Side-chain edits in a nanobody designed against a Shewanella DUF2835 protein

The target was a DUF2835 family protein from an uncultured Shewanella species, or possibly one domain of it.

Target sequence: MRTFTFKVNFSYHEFMPFYQGKINNIEVRDREQQVIWINGRHFRPFLTLNGVNGLFKLTLSQRGDIISLNKLE

Starting nanobody, numbered sequentially rather than by an antibody scheme: QVQLVESGGGSVQAGGSLRLSCAASGNTFDLVQFGWFRQAPGKEREGVAALTTSGGNTYYADSVKGRFTVSLDNAKNTVYLQMNSLKPEDTALYYCAAGKISIANEALLAEMYNYWGQGTQVTVSA

Backbone model:
Amino acid sequence: MRTFTFKVNFSYHEFMPFYQGKINNIEVRDREQQVIWINGRHFRPFLTLNGVNGLFKLTLSQRGDIISLNKLE
Amino acid sequence: QVQLVESGGGSVQAGGSLRLSCAASGNTFDLVQFGWFRQAPGKEREGVAALTTSGGNTYYADSVKGRFTVSLDNAKNTVYLQMNSLKPEDTALYYCAAGKISIANEALLAEMYNYWGQGTQVTVSA
């Protein structure tokens, strides 16, 4: 099990096309400077009129499966 | 549910070229990277080449740099491996893999891949 902590600051307009167009990968950088690409659809539960903003924790299995994505702040 | 189907394997003399294809089907919208792996008899599977599905980042094992090129046709969800200047040590079963997450510097690690094809054999004779 591996975890990554990172900040996200996407505007509402930057986020909405993920569900209406081609697959869009979001690039985030964790505290250890690792660059991570993940599909933006995983952030859908956190979308507001101000977009997606906060500190997030991603949990992966040892096989690279996404176990959870939780908002910390 | 993602299916990956490799094709293009075969036999070739040293110095020759082959192009592998991998067609992805099913729920591919979450995929963020594709990778090519190979396994020779009696050896561990090793990562050969990988790319992200957007942004165009590519990664290569040192043993194939300058000889192999990975590419993606997003419209067809098909990834290619162009293999030039083939050597007998490139003989292996080649696997296509797809992942739902990509971590820089880990694109050639098998544990970063969720879906795997059945493999296509490449044989390079001296």

All structures and binding outcomes described here were predicted by computer, not measured.

The binder bearing Phe29Ser was predicted to perform like the starting design, which remained the template for further edits. In CDR1, Phe29 had packed against target Arg41 and hydrogen-bonded through its backbone to target Asn39. Serine kept the backbone bond and replaced the packing with a hydrogen bond to Arg41, while binder Asp30 gained one to target His42. The polar contacts may have offset the lost ring.

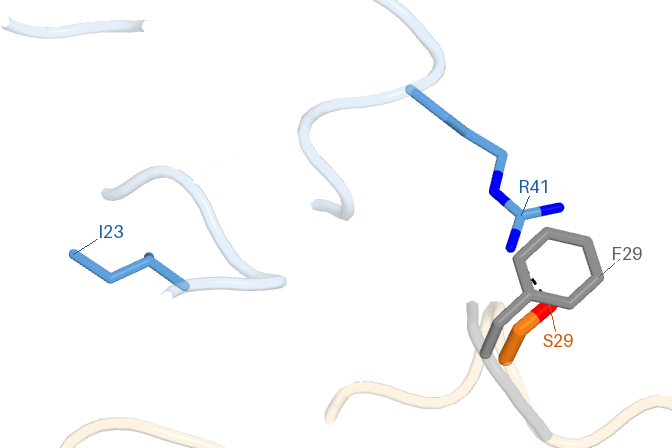
Phe29Ser near target Ile23 and Arg41, with the old side chain in gray, the new one in orange and target residues in blue. Each close-up shows one of several predicted models, with close polar atoms joined by dashes; a bond that most other predictions lack is treated as absent in the text.

The Phe29Leu mutant's predicted affinity stayed level with the template's, and the edit was not kept. Leucine preserved the backbone bond to target Asn39 but no longer packed on Arg41. Since nothing replaced that packing, the ring apparently contributed little in this template.

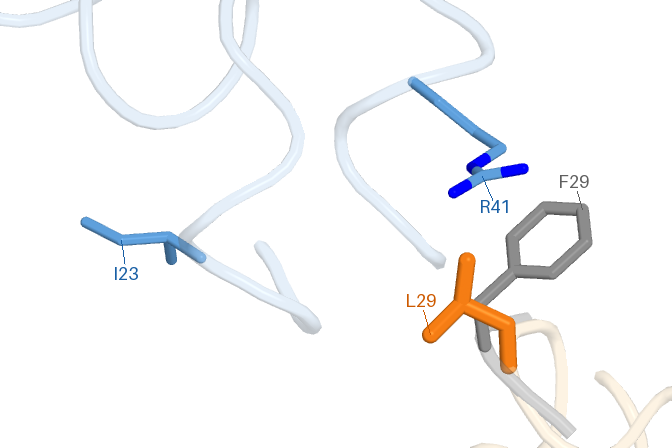
Phe29Leu near target Ile23 and Arg41.

When Leu31Thr/Thr53Gly was put into the binder, computed affinity held, and the template stood. Position 31 only grazed target Asn25 with either side chain. In CDR2, glycine removed the hydroxyl of Thr53, and both this position and binder Ser54 lost their hydrogen bonds to Asn25. Those bonds seemed dispensable, perhaps because water could replace them.

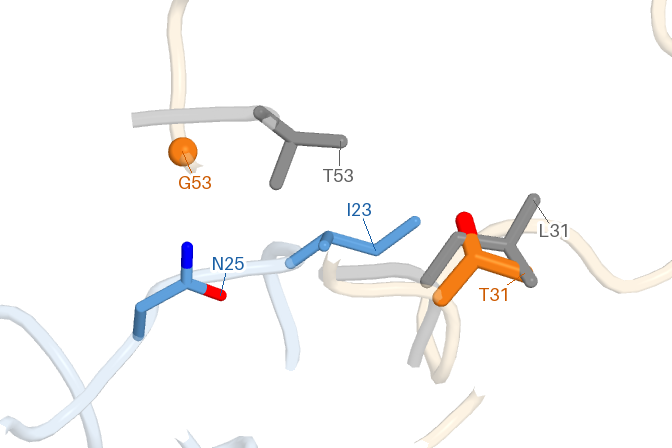
Leu31Thr/Thr53Gly near target Ile23 and Asn25.

The predicted effect of Gly55Asn/Ser102Asp was weaker binding, and the pair was dropped. Gly55 had lain at the edge of target Trp37, while Ser102 in CDR3 had packed on that residue and hydrogen-bonded with it backbone to backbone. The mutant could not be placed reliably on the target. A carboxylate might have fitted poorly against the indole ring, but either edit could have been responsible.

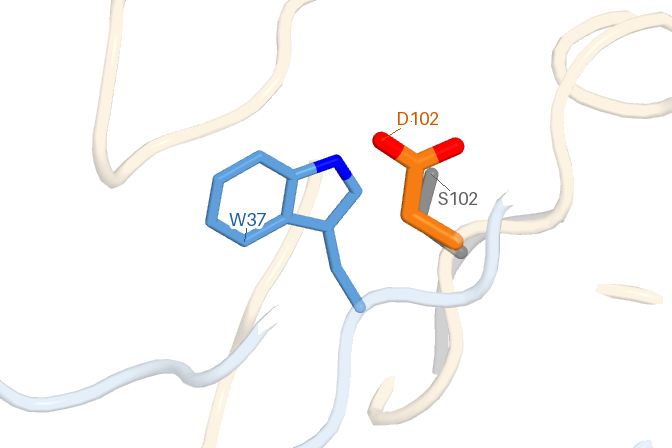
Ser102Asp beside target Trp37.

The binder bearing Thr53Tyr/Ile101Tyr/Ala104Ile was predicted to fall far short of the template and was discarded. Ile101 had rested on a hydrophobic patch formed by target Ile36, Ile38, Leu58 and Leu60. Ala104 had packed on target Val35 and paired with its backbone, and Thr53 had bonded to target Asn25. Every edit added bulk, so crowding was plausible, although the modelled complex was too uncertain to show it.

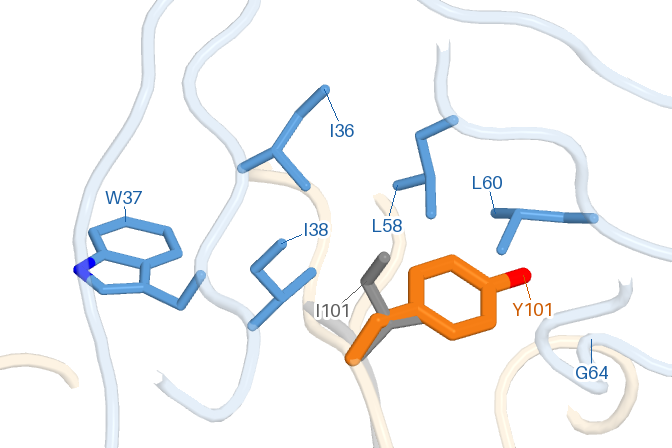
Ile101Tyr among target Ile36, Ile38, Leu58 and Leu60.

The Ile101Phe/Ser102Leu mutant's predicted affinity sank below the template's, so neither edit was retained. No dependable binding arrangement emerged. Both new side chains were hydrophobic, like the target's Ile36 patch and Trp37 beside them, but both were larger than the originals. Matching the chemistry of this surface was apparently not enough.

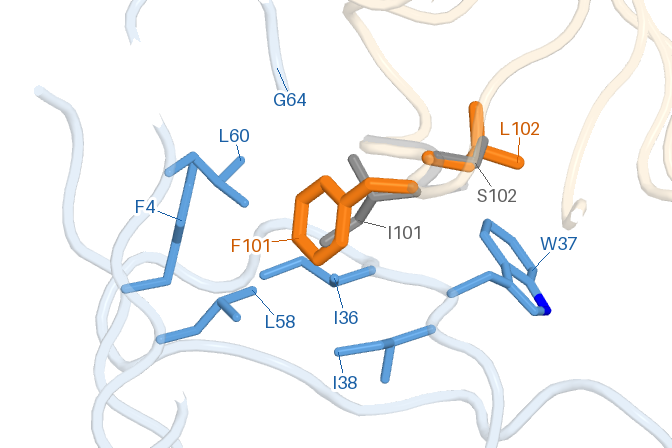
Ile101Phe/Ser102Leu near target Ile36, Trp37, Ile38 and Leu60.

With Phe29Leu/Glu106Gln in the binder, computed affinity fell, and the pair was rejected. Glu106 in CDR3 had formed a salt bridge with target Arg2, which neutral glutamine could not reproduce. The mutant's contacts were uncertain, but Phe29Leu alone had been tolerated, so the lost charge was the likelier cause.

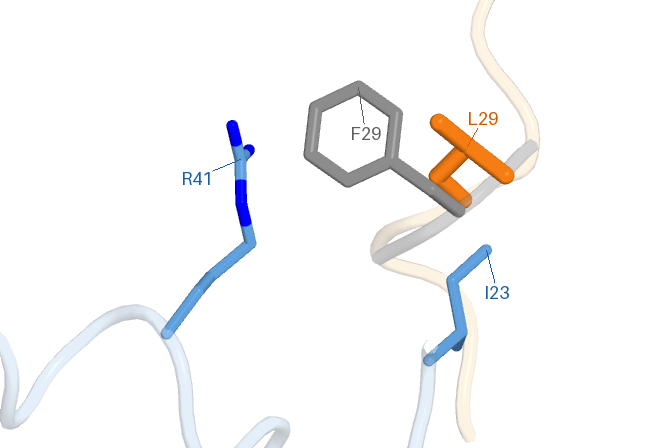
Phe29Leu, from the double mutant, near target Ile23 and Arg41.

The expected effect of Phe29Leu/Val32Gly/Thr53Val was weaker binding, and the template was unchanged. Val32 had packed on target Asn25 and Ile38, and glycine left no side chain to fill that space. Valine at 53 lacked the hydroxyl for bonding to Asn25. No trustworthy complex was obtained, but earlier tolerance at 29 and 53 cast suspicion on Val32Gly.

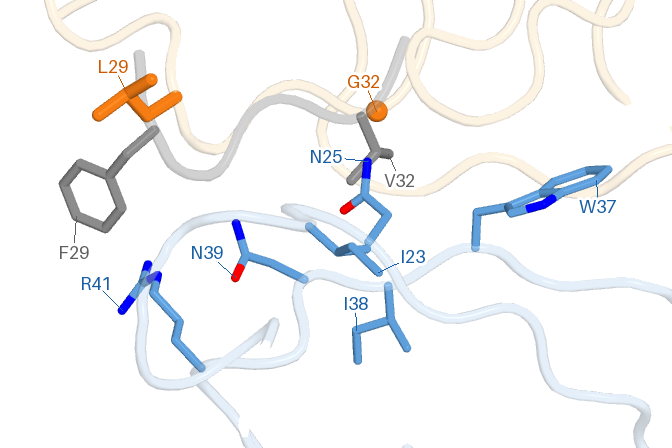
Phe29Leu/Val32Gly near target Asn25, Ile38, Asn39 and Arg41.

The binder bearing Asn57Lys was predicted to match the template and was not adopted. Asn57 in CDR2 had only brushed target Trp37, whereas the longer lysine packed against it. Lysine often lies favorably along aromatic rings, but here the added contact brought no evident benefit.

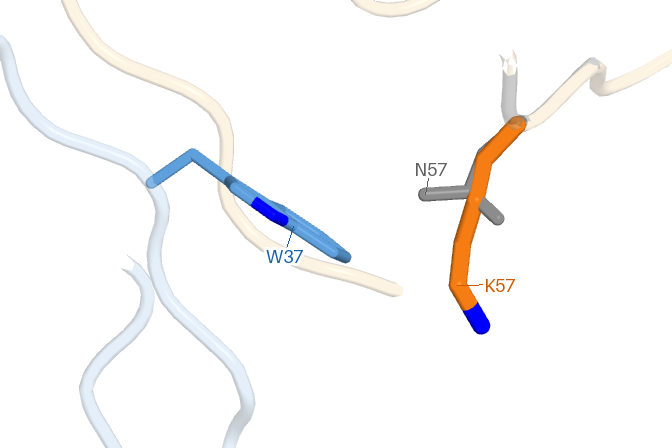
Asn57Lys beside target Trp37.

The Asp30Ser/Thr52Ile/Glu111Ser mutant's predicted affinity rose above the template's, and it became the new template. Ile52 in CDR2 packed on target Trp37, which threonine had scarcely reached. Ser30 remained peripheral, and Ser111 lost the backbone bond that Glu111 had made with target Gly64. Binder Phe29 and Ser54 gained packing on target Asn24 and Asn25, respectively. Nonpolar contact with the indole may have helped, as may the removal of negative charge, but the edits were not separated.

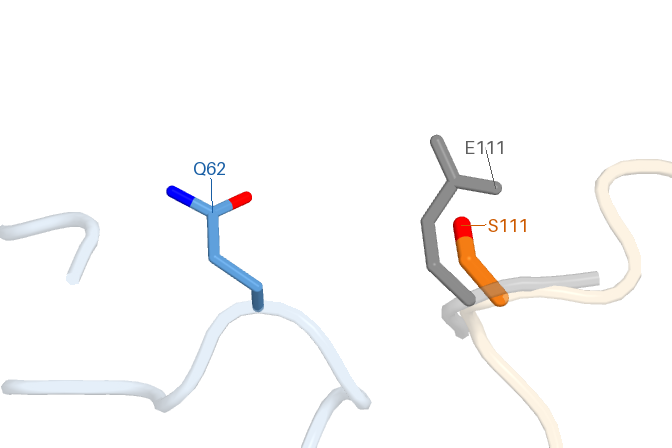
Glu111Ser near target Gln62.

When Ser102Gly was introduced, computed affinity rose, and this mutant became the template. Glycine gave up serine's packing on target Trp37 but kept the backbone-to-backbone bond. Meanwhile, the backbone of binder Leu31 and binder Thr53 gained hydrogen bonds to target Asn24. Removing the side chain may have let the loops settle more closely, a reading consistent with the poorer predictions for mutants carrying aspartate or leucine here.

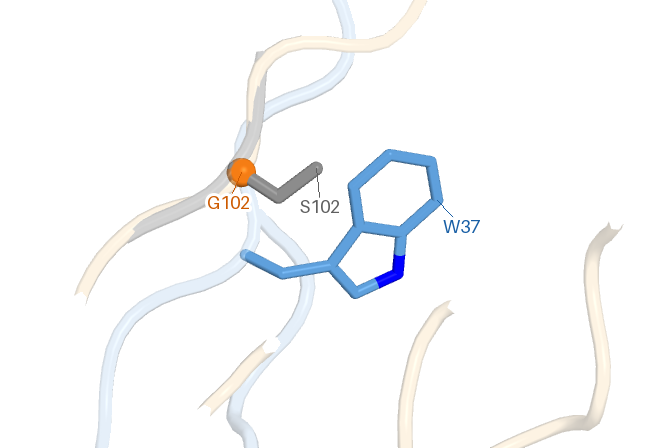
Ser102Gly beside target Trp37.

The predicted effect of Phe29Ser/Ile52Thr was weaker binding, so the template stayed. By now Phe29 packed on target Phe18, Asn24 and Arg41. Serine bonded to Arg41 and kept the backbone bond to Asn39, but lost that packing and a backbone bond to Asn24. Thr52 still packed on target Trp37, yet binder Leu31 and Thr53 also released Asn24. The loss could have come from the reversion at 52, or from Phe29 mattering more in this template.

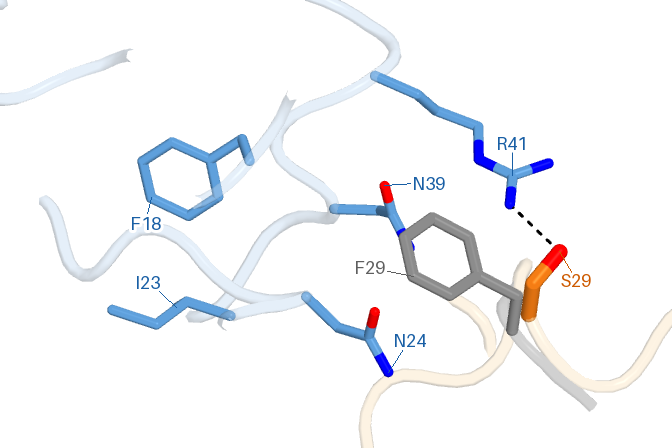
Phe29Ser near target Phe18, Asn24, Asn39 and Arg41.

The binder bearing Asn57Arg was predicted to perform like the template, and the edit was left out. Arginine reached farther than asparagine, packing on target Trp37 and forming a salt bridge with target Glu27. The cost of desolvating and ordering a long, charged side chain may have cancelled these gains.

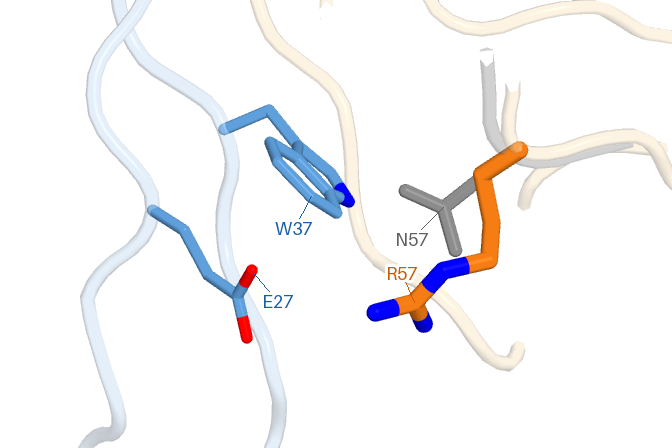
Asn57Arg with target Glu27 and Trp37.

The Thr28His/Phe29Tyr/Ile101Thr mutant's predicted affinity dropped below the template's, and it was set aside. His28 lost threonine's slight contact with target Asn24, and Tyr29 only skimmed Asn24, Asn39 and Arg41. Thr101 still packed on target Ile38, Leu60 and Ile66 and bonded to the Gly64 backbone, but lost Ile36. Either a loosened CDR1 or a polar group in the hydrophobic patch could have been at fault.

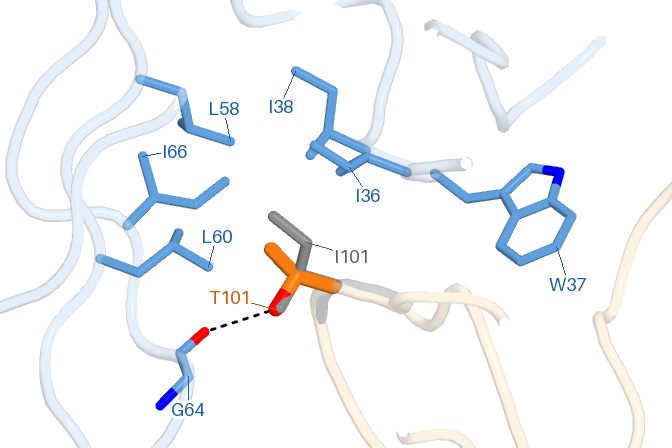
Ile101Thr among target Ile36, Ile38, Leu60, Gly64 and Ile66.

With Ala107Met/Asn114Gln in CDR3, computed affinity rose, and both edits entered the template. Met107 lightly touched target Trp37, whereas alanine had made no lasting contact. Gln114 kept asparagine's hydrogen bond to the backbone of target Arg63 but lost the bond to Asp65, and binder Ala104 gained packing on target Val35. These small shifts did not clearly explain the improvement or assign it to either edit.

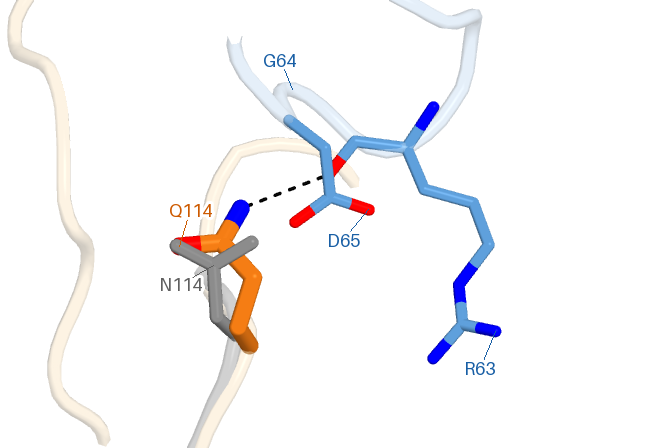
Asn114Gln near target Arg63, Gly64 and Asp65.

The expected effect of Gln33Ile/Asn57Arg was neither stronger nor weaker binding, and the pair was not kept. Position 33 stayed out of steady contact with the target, while Arg57 again engaged target Glu27 and Trp37. Binder Phe29 gained a backbone bond to target Asn24, but Ser54 lost its bond there, and binder Val32 lost its packing on target Ile38. Gains and losses may have balanced.

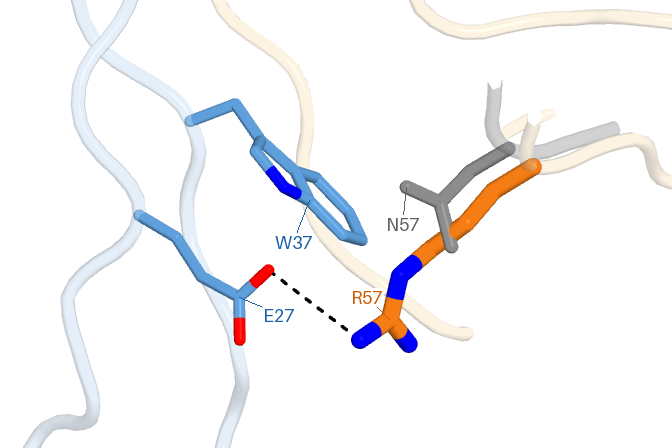
Asn57Arg, from the double mutant, with target Glu27 and Trp37.

The binder bearing Phe29His/Ile52Trp was predicted to underperform the template by a wide margin and was discarded. His29 retained the backbone bond to target Asn39, and Trp52 packed on target Trp37 as isoleucine had. However, binder Val32 lost contact with Trp37, and binder Leu31 and Thr53 lost their bonds to target Asn24. The bulky tryptophan may have displaced the neighboring loops, although histidine could have contributed.

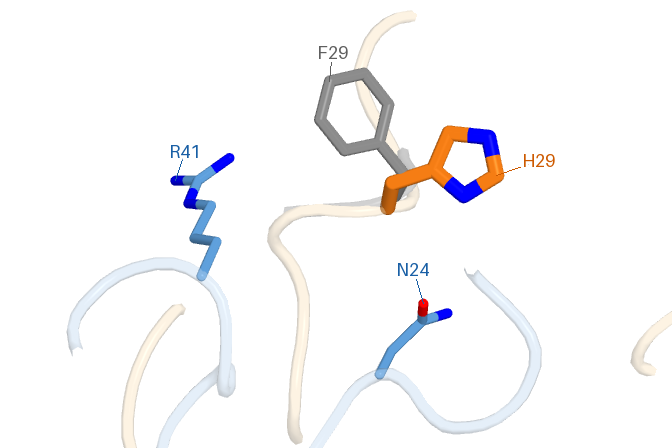
Phe29His near target Asn24 and Arg41.

The Asn57Arg mutant's predicted affinity, with the edit now made alone in the updated template, stayed level, and asparagine was retained. The salt bridge to target Glu27 and the packing on Trp37 reappeared. As with lysine, extra contacts from this position did not translate into a predicted gain.

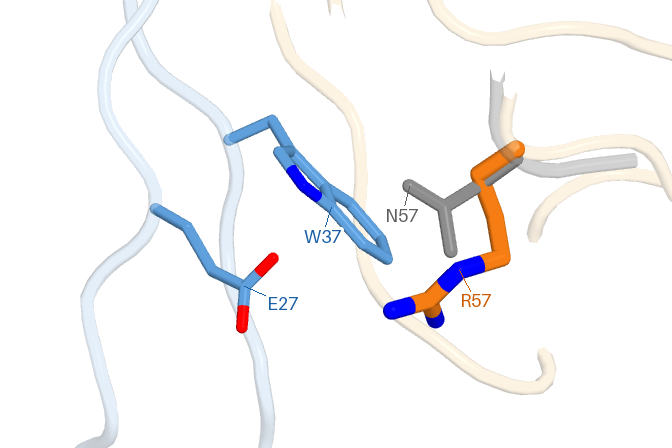
Asn57Arg in the updated template, with target Glu27 and Trp37.

When Ile52Thr/Ile101Leu/Ser111Glu was put into the binder, computed affinity fell, and the template stood. Thr52 still packed on target Trp37, joined by binder Met107, and Glu111 remained marginal near target Arg63 and Gly64. Leu101 kept target Ile36 and Leu60 and added Ile66, but binder Ile103 lost its packing on Ile36. The contacts offered no clear explanation, though undoing part of an earlier favorable combination may have mattered.

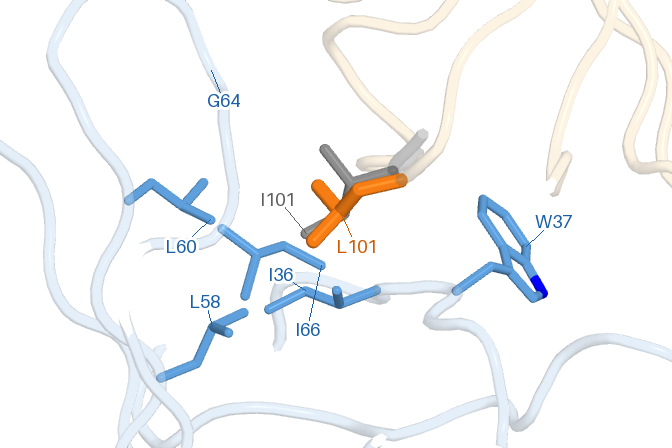
Ile101Leu among target Ile36, Leu60 and Ile66.

The best design overall carried Asp30Ser/Thr52Ile/Ser102Gly/Ala107Met/Glu111Ser/Asn114Gln. It was predicted to bind far better than the starting nanobody, with moderate confidence in the modelled interface.

Final sequence: QVQLVESGGGSVQAGGSLRLSCAASGNTFSLVQFGWFRQAPGKEREGVAALITSGGNTYYADSVKGRFTVSLDNAKNTVYLQMNSLKPEDTALYYCAAGKIGIANEMLLASMYQYWGQGTQVTVSA

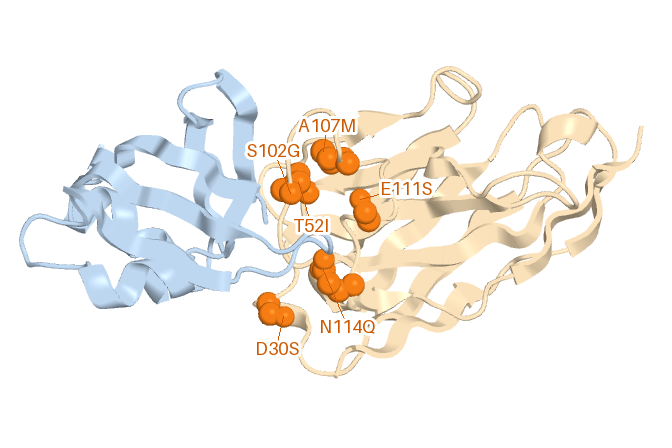
The whole final complex, with the target in pale blue, the binder in pale orange and the side chains that differ from the start as orange spheres.

The predictions favored a binder whose CDR3 lay along the target strand from Gln34 to Ile38, with binder Gly102 and Ala104 pairing backbone to backbone with target Trp37 and Val35. Small residues suited these positions, and glycine at 102 was the only gain traced to a single edit. Binder Ile101 covered target Ile36 and Leu60, and binder Ile103 covered target Phe4, Gln34 and Ile36. Medium-sized, branched hydrophobic side chains at binder positions 32 and 52 flanked target Trp37.

Around this core, the favored design placed binder Glu106 against target Arg2 and binder Lys100 against target Asp65, with Gln114 bonding to the target's Arg63 backbone. The binder backbone at 29 and 31 and the small polar residues Thr53 and Ser54 engaged target Asn39, Asn24 and Asn25. Phenylalanine at 29, replaceable early on, was the safer choice in later templates.

The predictions argued against enlarging binder positions 52, 102 or 104, replacing Ile101, removing the side chain of Val32 or neutralizing Glu106, although each warning came from mutants with several edits. A positive charge at binder position 57 was tolerated but offered no predicted advantage.